Biochemist: The target is a DUF385 domain-containing protein from Streptomyces, possibly just one domain of it.

Its sequence is: MSPTARPLIELGRPGDEGLPDNAAVIAALSAPAPGPMAQRLLLLHFTGRRTGRAFTIPVGAHTLDEDLVLATSGNWRHNFAGGGDAEITWQGDRRPARLDLVTDPVRIANGYLRLIRLYGPAAQRRLDLTIHPDRPPTTADLRDAVERYGLSLIDVRLSAPRPPAPSHPGAQDAAGT

The starting minibinder, 69 residues long, is: GKKSEDLTPADRRRVRELFKRLIPAMAAGSGGAEEQEAVRAELAQIYESPEEADDDLHYLLFSNFRRNQ

In silico complex, binder last:
Amino acid sequence: MSPTARPLIELGRPGDEGLPDNAAVIAALSAPAPGPMAQRLLLLHFTGRRTGRAFTIPVGAHTLDEDLVLATSGNWRHNFAGGGDAEITWQGDRRPARLDLVTDPVRIANGYLRLIRLYGPAAQRRLDLTIHPDRPPTTADLRDAVERYGLSLIDVRLSAPRPPAPSHPGAQDAAGT
Amino acid sequence: GKKSEDLTPADRRRVRELFKRLIPAMAAGSGGAEEQEAVRAELAQIYESPEEADDDLHYLLFSNFRRNQ
């Protein structure tokens, strides 16, 4: 019994002393060729369930088993409980998407542990976590963090890749859009 | 060059100023390309690799937006 014992995994990292202009970040990610930052961040466009208010937020993009996954502890995640529609601007391309909040704590913990292993030294920055170096993290450590901080995953299903816009006869228009 | 954890307080202040220049340069498209190159060259003198700098930039943008939303 030691309620003061430090958990191995904590949400956040110390030392954020500056605020970039959020509008400039959104503009950079909206550009047609947004550069290297768009390999790590996407824009999520959604309508809040409670207020009907439109939001555009940058979110860290991750890949597990070739599937796009979002990692978050933000209150906005609850808009996707039971699944929800959104749009995602990813690498300069804005597409409809279906987002499903993962609610099973075991799946969340396993997903985070896999991302930590994938990222190695970059994991703390990529996931906005403090991972104390005392020992390797376990599934139990991640389950503790899920309970403490609401760490969550969101599965993303993008619309089927759009074919290039047709400028040729017999493309999508002929097929009966 | 240095890893993120080894930046001095002076390094952190300079890197922050550089990131504040970088983001608008990225948003400006072709009009910001020269500024973007200049900023990345200065970051390369501070960080051991461009990936180290990009991971700090990602963290700053991601963590800041999370806290303010």

What is the site like?

Structural biologist: It combines a nonpolar patch, including Val25, Ala28, Met37 and Leu41, with charged residues such as Arg40, Arg125 and Asp128. The binder faces it with helices 1 and 3. All structures and changes in binding here are computed, not measured.

Biochemist: With that binder as the baseline, what does p.Asp55Ser do?

Structural biologist: Asp55, on helix 3, forms salt bridges with target Arg40 and Arg125. The mutant is a far poorer predicted binder. It has no reliable pose, plausibly because the negative charge is gone.

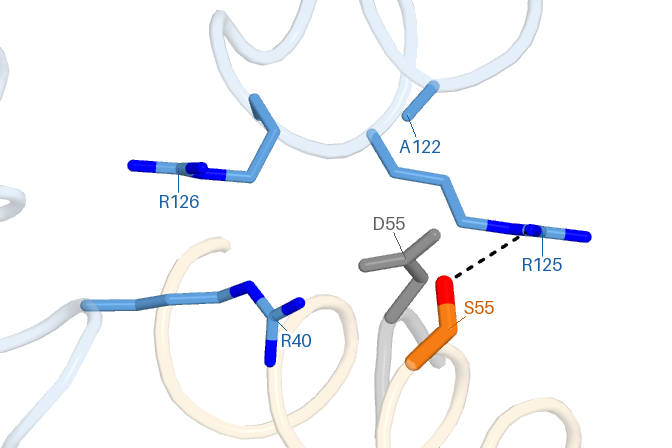
Binder p.Asp55Ser beside target Arg40 and Arg125, with the old side chain gray, the new one orange and target residues blue. Only one of the repeated predictions is pictured each time, with dashes for its possible hydrogen bonds; the text goes by what most predictions agree on, which may be fewer bonds.

Biochemist: And p.Asp55Thr/p.Leu60His?

Structural biologist: This replaces the same aspartate and Leu60, a helix 3 residue with no consistent target contact. The predicted loss is large, and the pose uncertain. Losing the charge could suffice, but the substitutions cannot be separated.

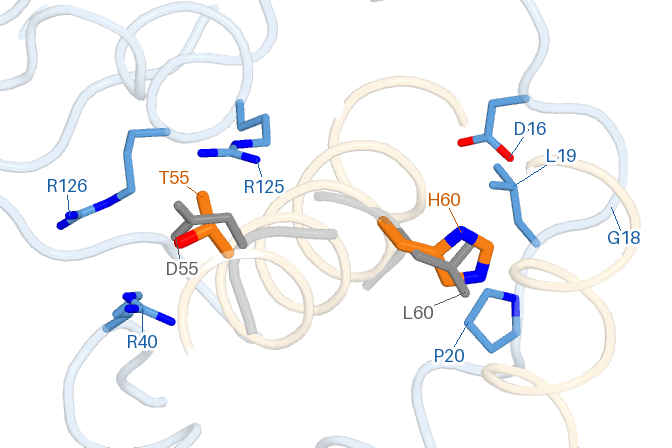
Binder p.Asp55Thr/p.Leu60His with target Asp16, Leu19, Arg40 and Arg125.

Biochemist: What about p.Phe62Trp?

Structural biologist: Phe62, on helix 3, rests against target Asp128. Predicted binding is essentially unchanged, so the baseline stays. Tryptophan additionally reaches target Leu41, Arg126 and Leu127, but binder Asp55 loses its salt bridge to target Arg125, perhaps cancelling any benefit.

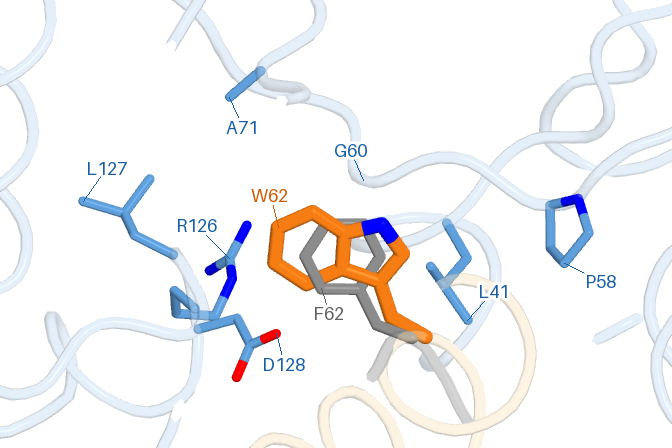
Binder p.Phe62Trp with target Leu41, Arg126, Leu127 and Asp128.

Biochemist: How does p.Ala27Val/p.Asp56Tyr fare?

Structural biologist: Binder Ala27, on helix 1, meets the target's own Ala27 and Ala28, while Asp56, on helix 3, pairs with target Arg125. This mutant is predicted to bind more weakly. Without a dependable pose, crowding and the lost charge both remain possible causes.

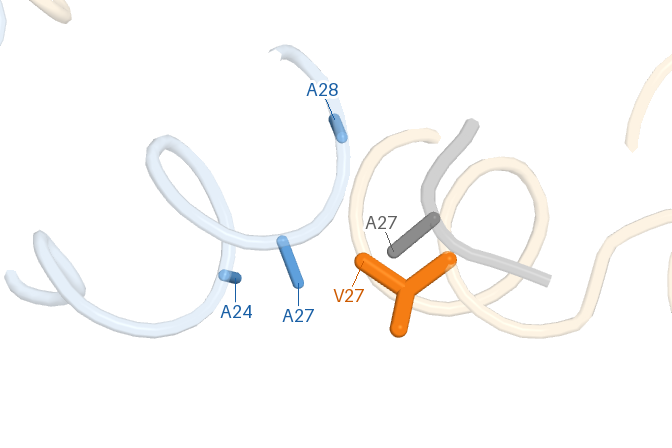
Binder p.Ala27Val with target Ala24, Ala27 and Ala28.

Biochemist: And p.Asp54Tyr/p.Tyr59Asn?

Structural biologist: Both sit on helix 3. Asp54 only grazes target Pro36 and Arg40, and Tyr59 lies against target Arg13, Arg125 and Asp128. The pair gives a predicted gain and becomes the baseline. Tyr54 settles onto target Pro36 and Arg40, while Asn59 hydrogen-bonds to target Arg13, Asp128 and the Arg125 backbone. The added packing, the polar bonds or both may be responsible.

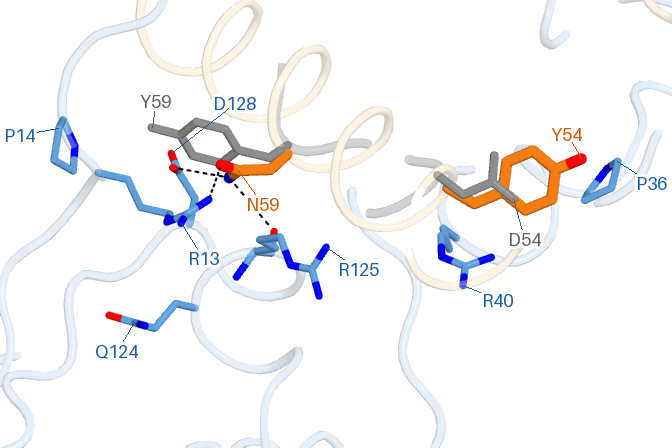
Binder p.Asp54Tyr/p.Tyr59Asn with target Arg13, Pro36, Arg40, Arg125 and Asp128.

Biochemist: What happens with p.Ala27Tyr?

Structural biologist: The binder's alanine sits against target Ala27 and Ala28. Predicted binding is much weaker. The mutant cannot be placed reliably, and I suspect the ring has no room.

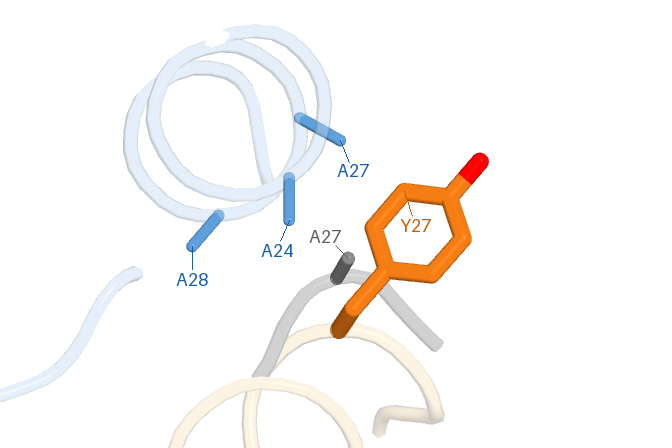
Binder p.Ala27Tyr with target Ala24, Ala27 and Ala28.

Biochemist: And p.Glu52Ala?

Structural biologist: Glu52, on helix 3, holds target Arg125 through a salt bridge and a backbone hydrogen bond. Alanine brings a large predicted loss, with no trustworthy pose. It keeps the backbone groups, so the missing carboxylate is the likelier cause.

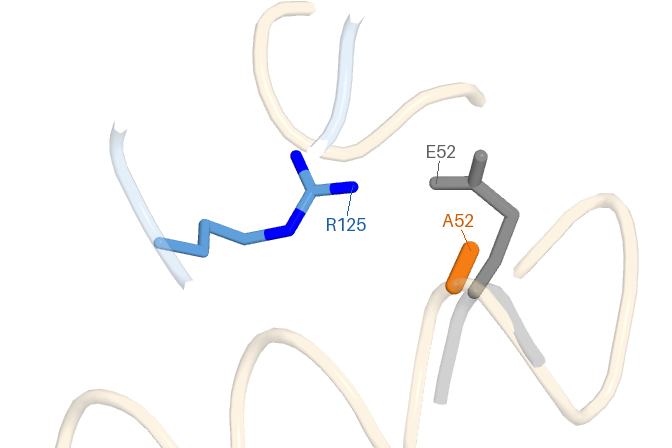
Binder p.Glu52Ala with target Arg125.

Biochemist: What does p.Ala27Met do?

Structural biologist: It again replaces the methyl group facing target Ala27 and Ala28. The result is a poorer predicted binder. Methionine keeps those contacts and adds target Ala24, but this position seems to prefer a small residue that lets the helices lie close.

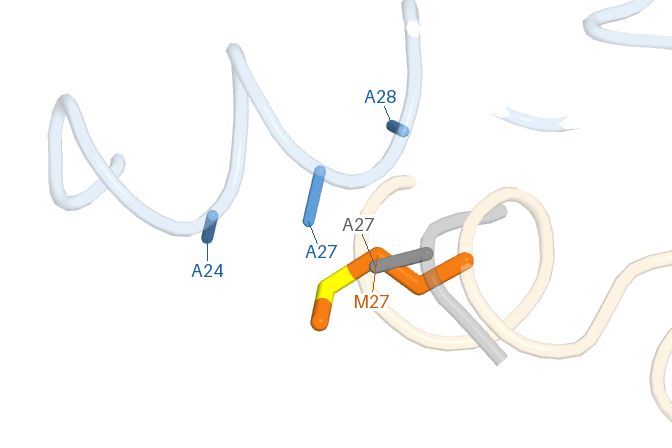
Binder p.Ala27Met with target Ala24, Ala27 and Ala28.

Biochemist: How about p.Ser4Gln?

Structural biologist: Ser4, in a binder loop, just brushes target Arg125. The mutant is predicted to bind far more weakly. No convincing pose emerges, and so light a contact does not explain the loss.

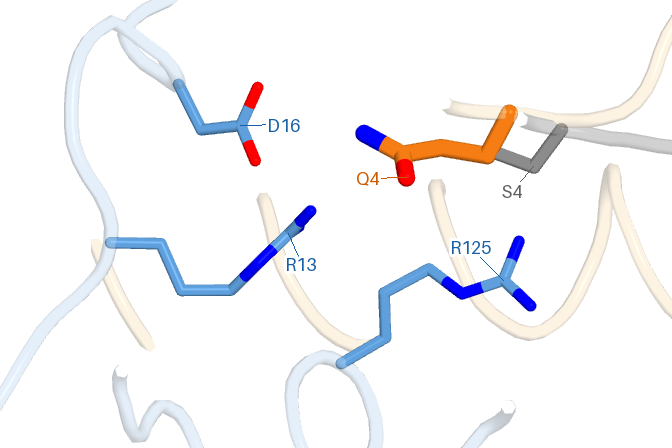
Binder p.Ser4Gln with target Arg13, Asp16 and Arg125.

Biochemist: And p.Glu52Lys?

Structural biologist: The glutamate pairs with target Arg125. Replacing it causes a large predicted loss and leaves the pose unresolved. Like alanine, lysine removes the acid, and it may also repel the arginine.

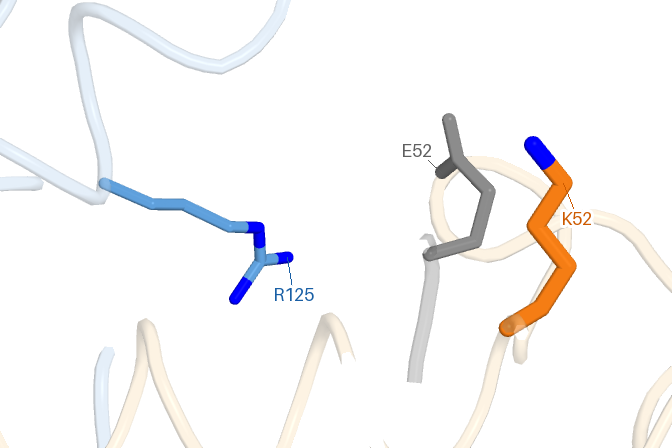
Binder p.Glu52Lys with target Arg125.

Biochemist: What comes of p.Leu61Ile?

Structural biologist: Leu61, on helix 3, nestles among target Val25, Met37 and Leu41. The mutant is a better predicted binder and becomes the baseline. Isoleucine touches the same residues, and binder Arg16 loses a salt bridge to target Asp16, so the contacts do not explain the gain. Its branching may simply fit better.

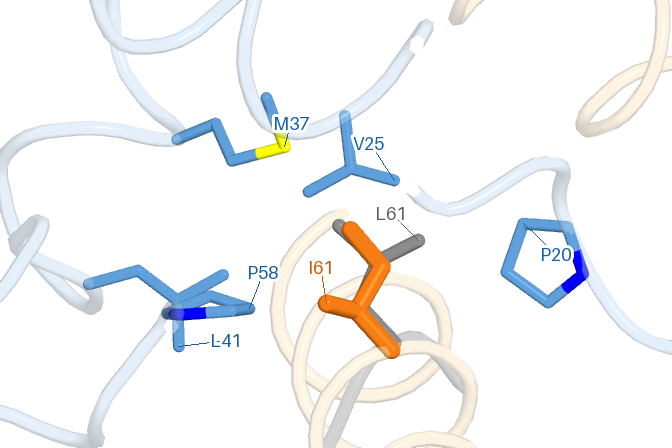
Binder p.Leu61Ile with target Val25, Met37 and Leu41.

Biochemist: And p.Asn59Gln?

Structural biologist: Asn59 hydrogen-bonds to target Arg13, Asp128 and the Arg125 backbone. Lengthening it gives a predicted loss. Glutamine bonds to target Asp16 and Asp128 but merely touches Arg13 and Arg125, suggesting that the shorter amide has the more suitable reach.

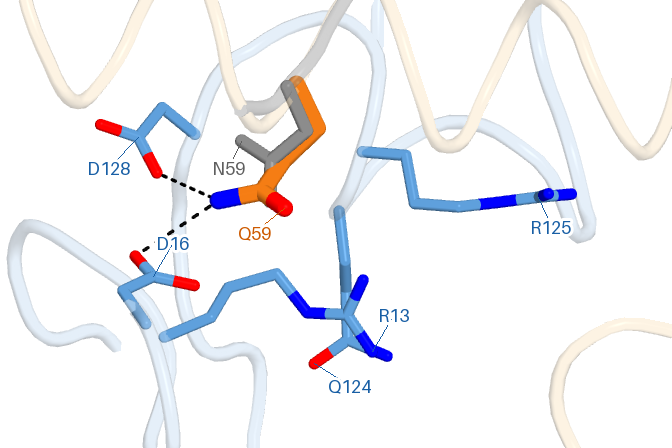
Binder p.Asn59Gln with target Arg13, Asp16, Arg125 and Asp128.

Biochemist: What about p.Ser63His?

Structural biologist: Ser63, on helix 3, hardly reaches target Asp128. Predicted binding is about the same, and the baseline keeps serine. Histidine contacts and hydrogen-bonds to that aspartate, perhaps only repaying the cost of displacing water.

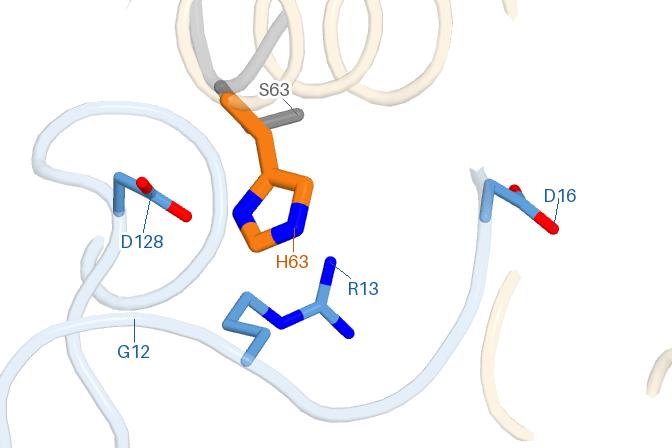
Binder p.Ser63His with target Arg13, Asp16 and Asp128.

Biochemist: How does p.Met26Ile fare?

Structural biologist: Met26, on helix 1, leans on target Met37. This mutant is predicted to bind more tightly and is the new baseline. Isoleucine meets target Ala28 and Pro34 instead, while binder Tyr54 picks up target Met37, probably covering the nonpolar patch more fully.

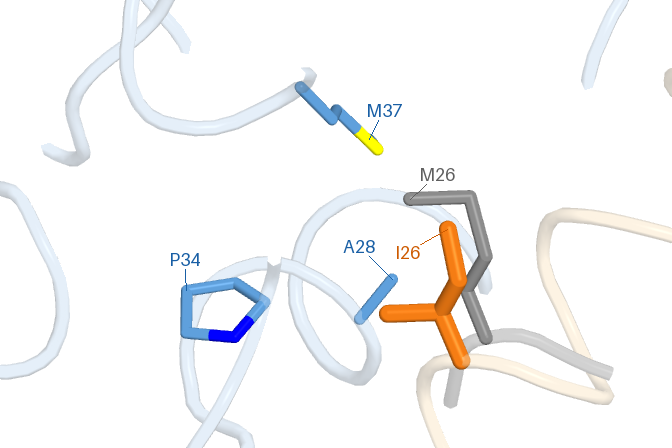
Binder p.Met26Ile with target Ala28, Pro34 and Met37.

Biochemist: And p.Glu51Tyr/p.Asp55Gln?

Structural biologist: Glu51, on helix 3, skims target Arg40, and Asp55 bridges target Arg40 and Arg125. Together the substitutions make a much poorer predicted binder. Tyr51 touches target Arg40 and Gln55 hydrogen-bonds to it, but binder Tyr54 loses contact with it. A neutral amide probably cannot replace the salt bridges, though Tyr51 may contribute too.

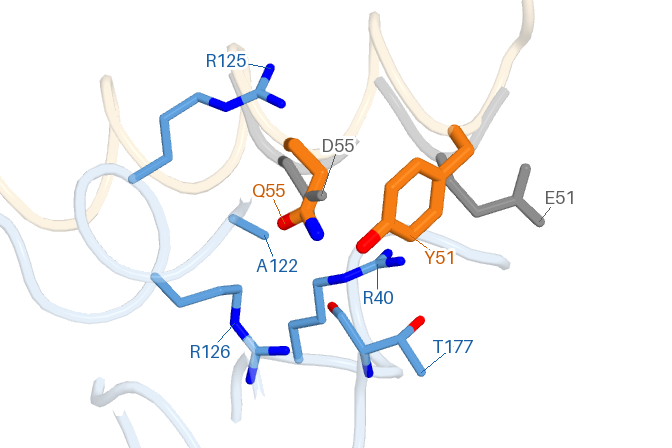
Binder p.Glu51Tyr/p.Asp55Gln with target Arg40, Arg125 and Arg126.

Biochemist: What does p.Ile23Phe do?

Structural biologist: Ile23, on helix 1, fits against target Pro20, Ala24 and Val25. Predicted binding weakens. The ring also reaches target Ala28 and Met37, but binder Ala27 loses touch with target Ala28, so the bulk may push its neighbour away.

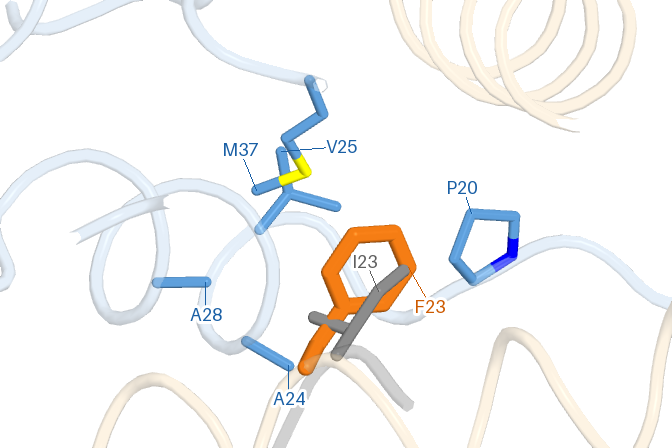
Binder p.Ile23Phe with target Pro20, Ala24, Val25, Ala28 and Met37.

Biochemist: And p.Lys20Val/p.Asp55Ser?

Structural biologist: Lys20, on helix 1, has marginal contact with target Leu19, while Asp55 pairs with target Arg40 and Arg125. The predicted loss is large. Val20 remains marginal, and Ser55 only rests on target Arg125. Binder Glu51 gains a salt bridge to target Arg40, apparently too little to replace the aspartate, consistent with the earlier serine mutant.

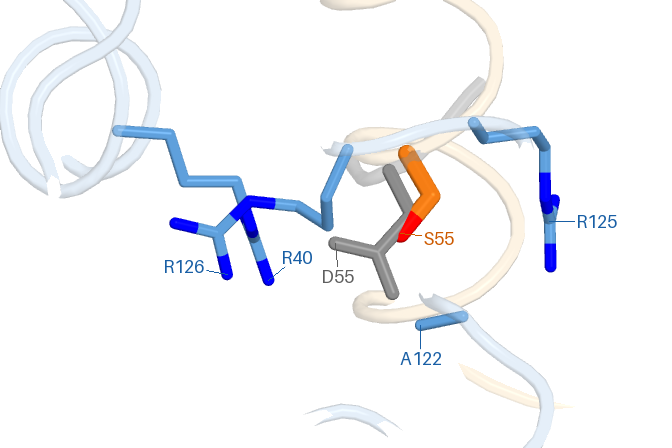
Binder p.Asp55Ser with target Arg40, Arg125 and Arg126.

Biochemist: What about p.Phe62Ile?

Structural biologist: The phenylalanine still lies against target Asp128. Isoleucine yields a predicted gain and joins the baseline. It touches the same residue, so the contacts leave the reason open. Since tryptophan brings no gain, shape may matter more than size.

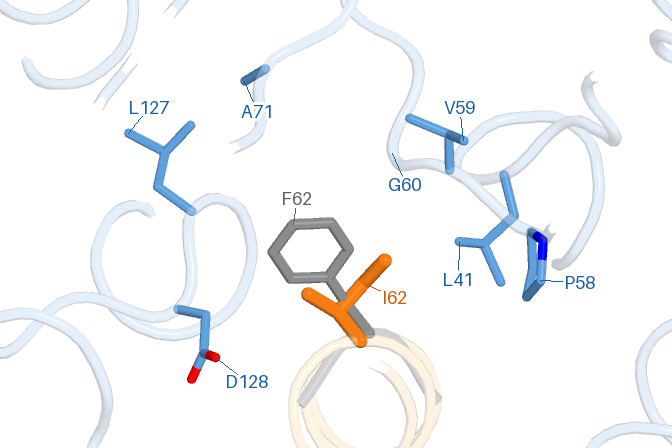
Binder p.Phe62Ile with target Leu41, Pro58, Leu127 and Asp128.

Biochemist: Which design comes out best overall?

Structural biologist: The one carrying p.Met26Ile/p.Asp54Tyr/p.Tyr59Asn/p.Leu61Ile/p.Phe62Ile. It is a far better predicted binder than the start, with a confidently modelled interface.

Its sequence is: GKKSEDLTPADRRRVRELFKRLIPAIAAGSGGAEEQEAVRAELAQIYESPEEAYDDLHNLIISNFRRNQ

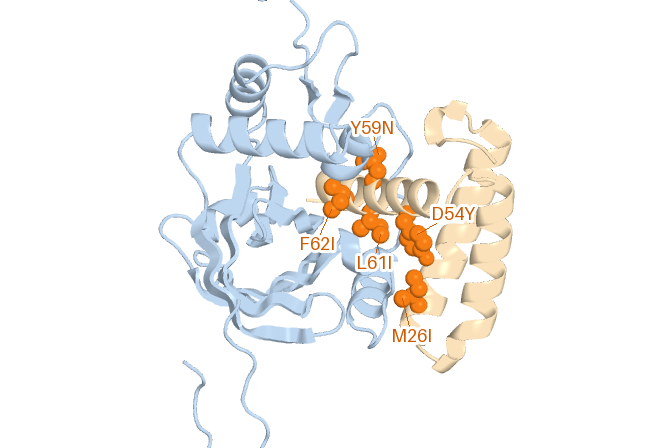
The whole final complex, with the target pale blue, the binder pale orange and side chains that differ from the start as orange spheres.

Biochemist: So what does this target want from a binder?

Structural biologist: The predictions favor acids on helix 3, with Asp55 bridging target Arg40 and Arg125, and Glu52 and Asp56 also engaging that Arg125. They favor a short amide at binder position 59, bonding to target Arg13, Asp128 and the Arg125 backbone. For packing, they favor isoleucine at binder positions 23, 26, 61 and 62, and a small alanine at 27. Binder Tyr54 covers target Pro36, Met37 and Arg40, though its individual contribution, like that of Asp56, is not isolated.

They argue against removing the binder's acids at 52 or 55, adding bulk at 23 or 27, and putting glutamine at 4 or 59. Extra contacts alone do not ensure tighter predicted binding; matched charge and close fit appear to matter more.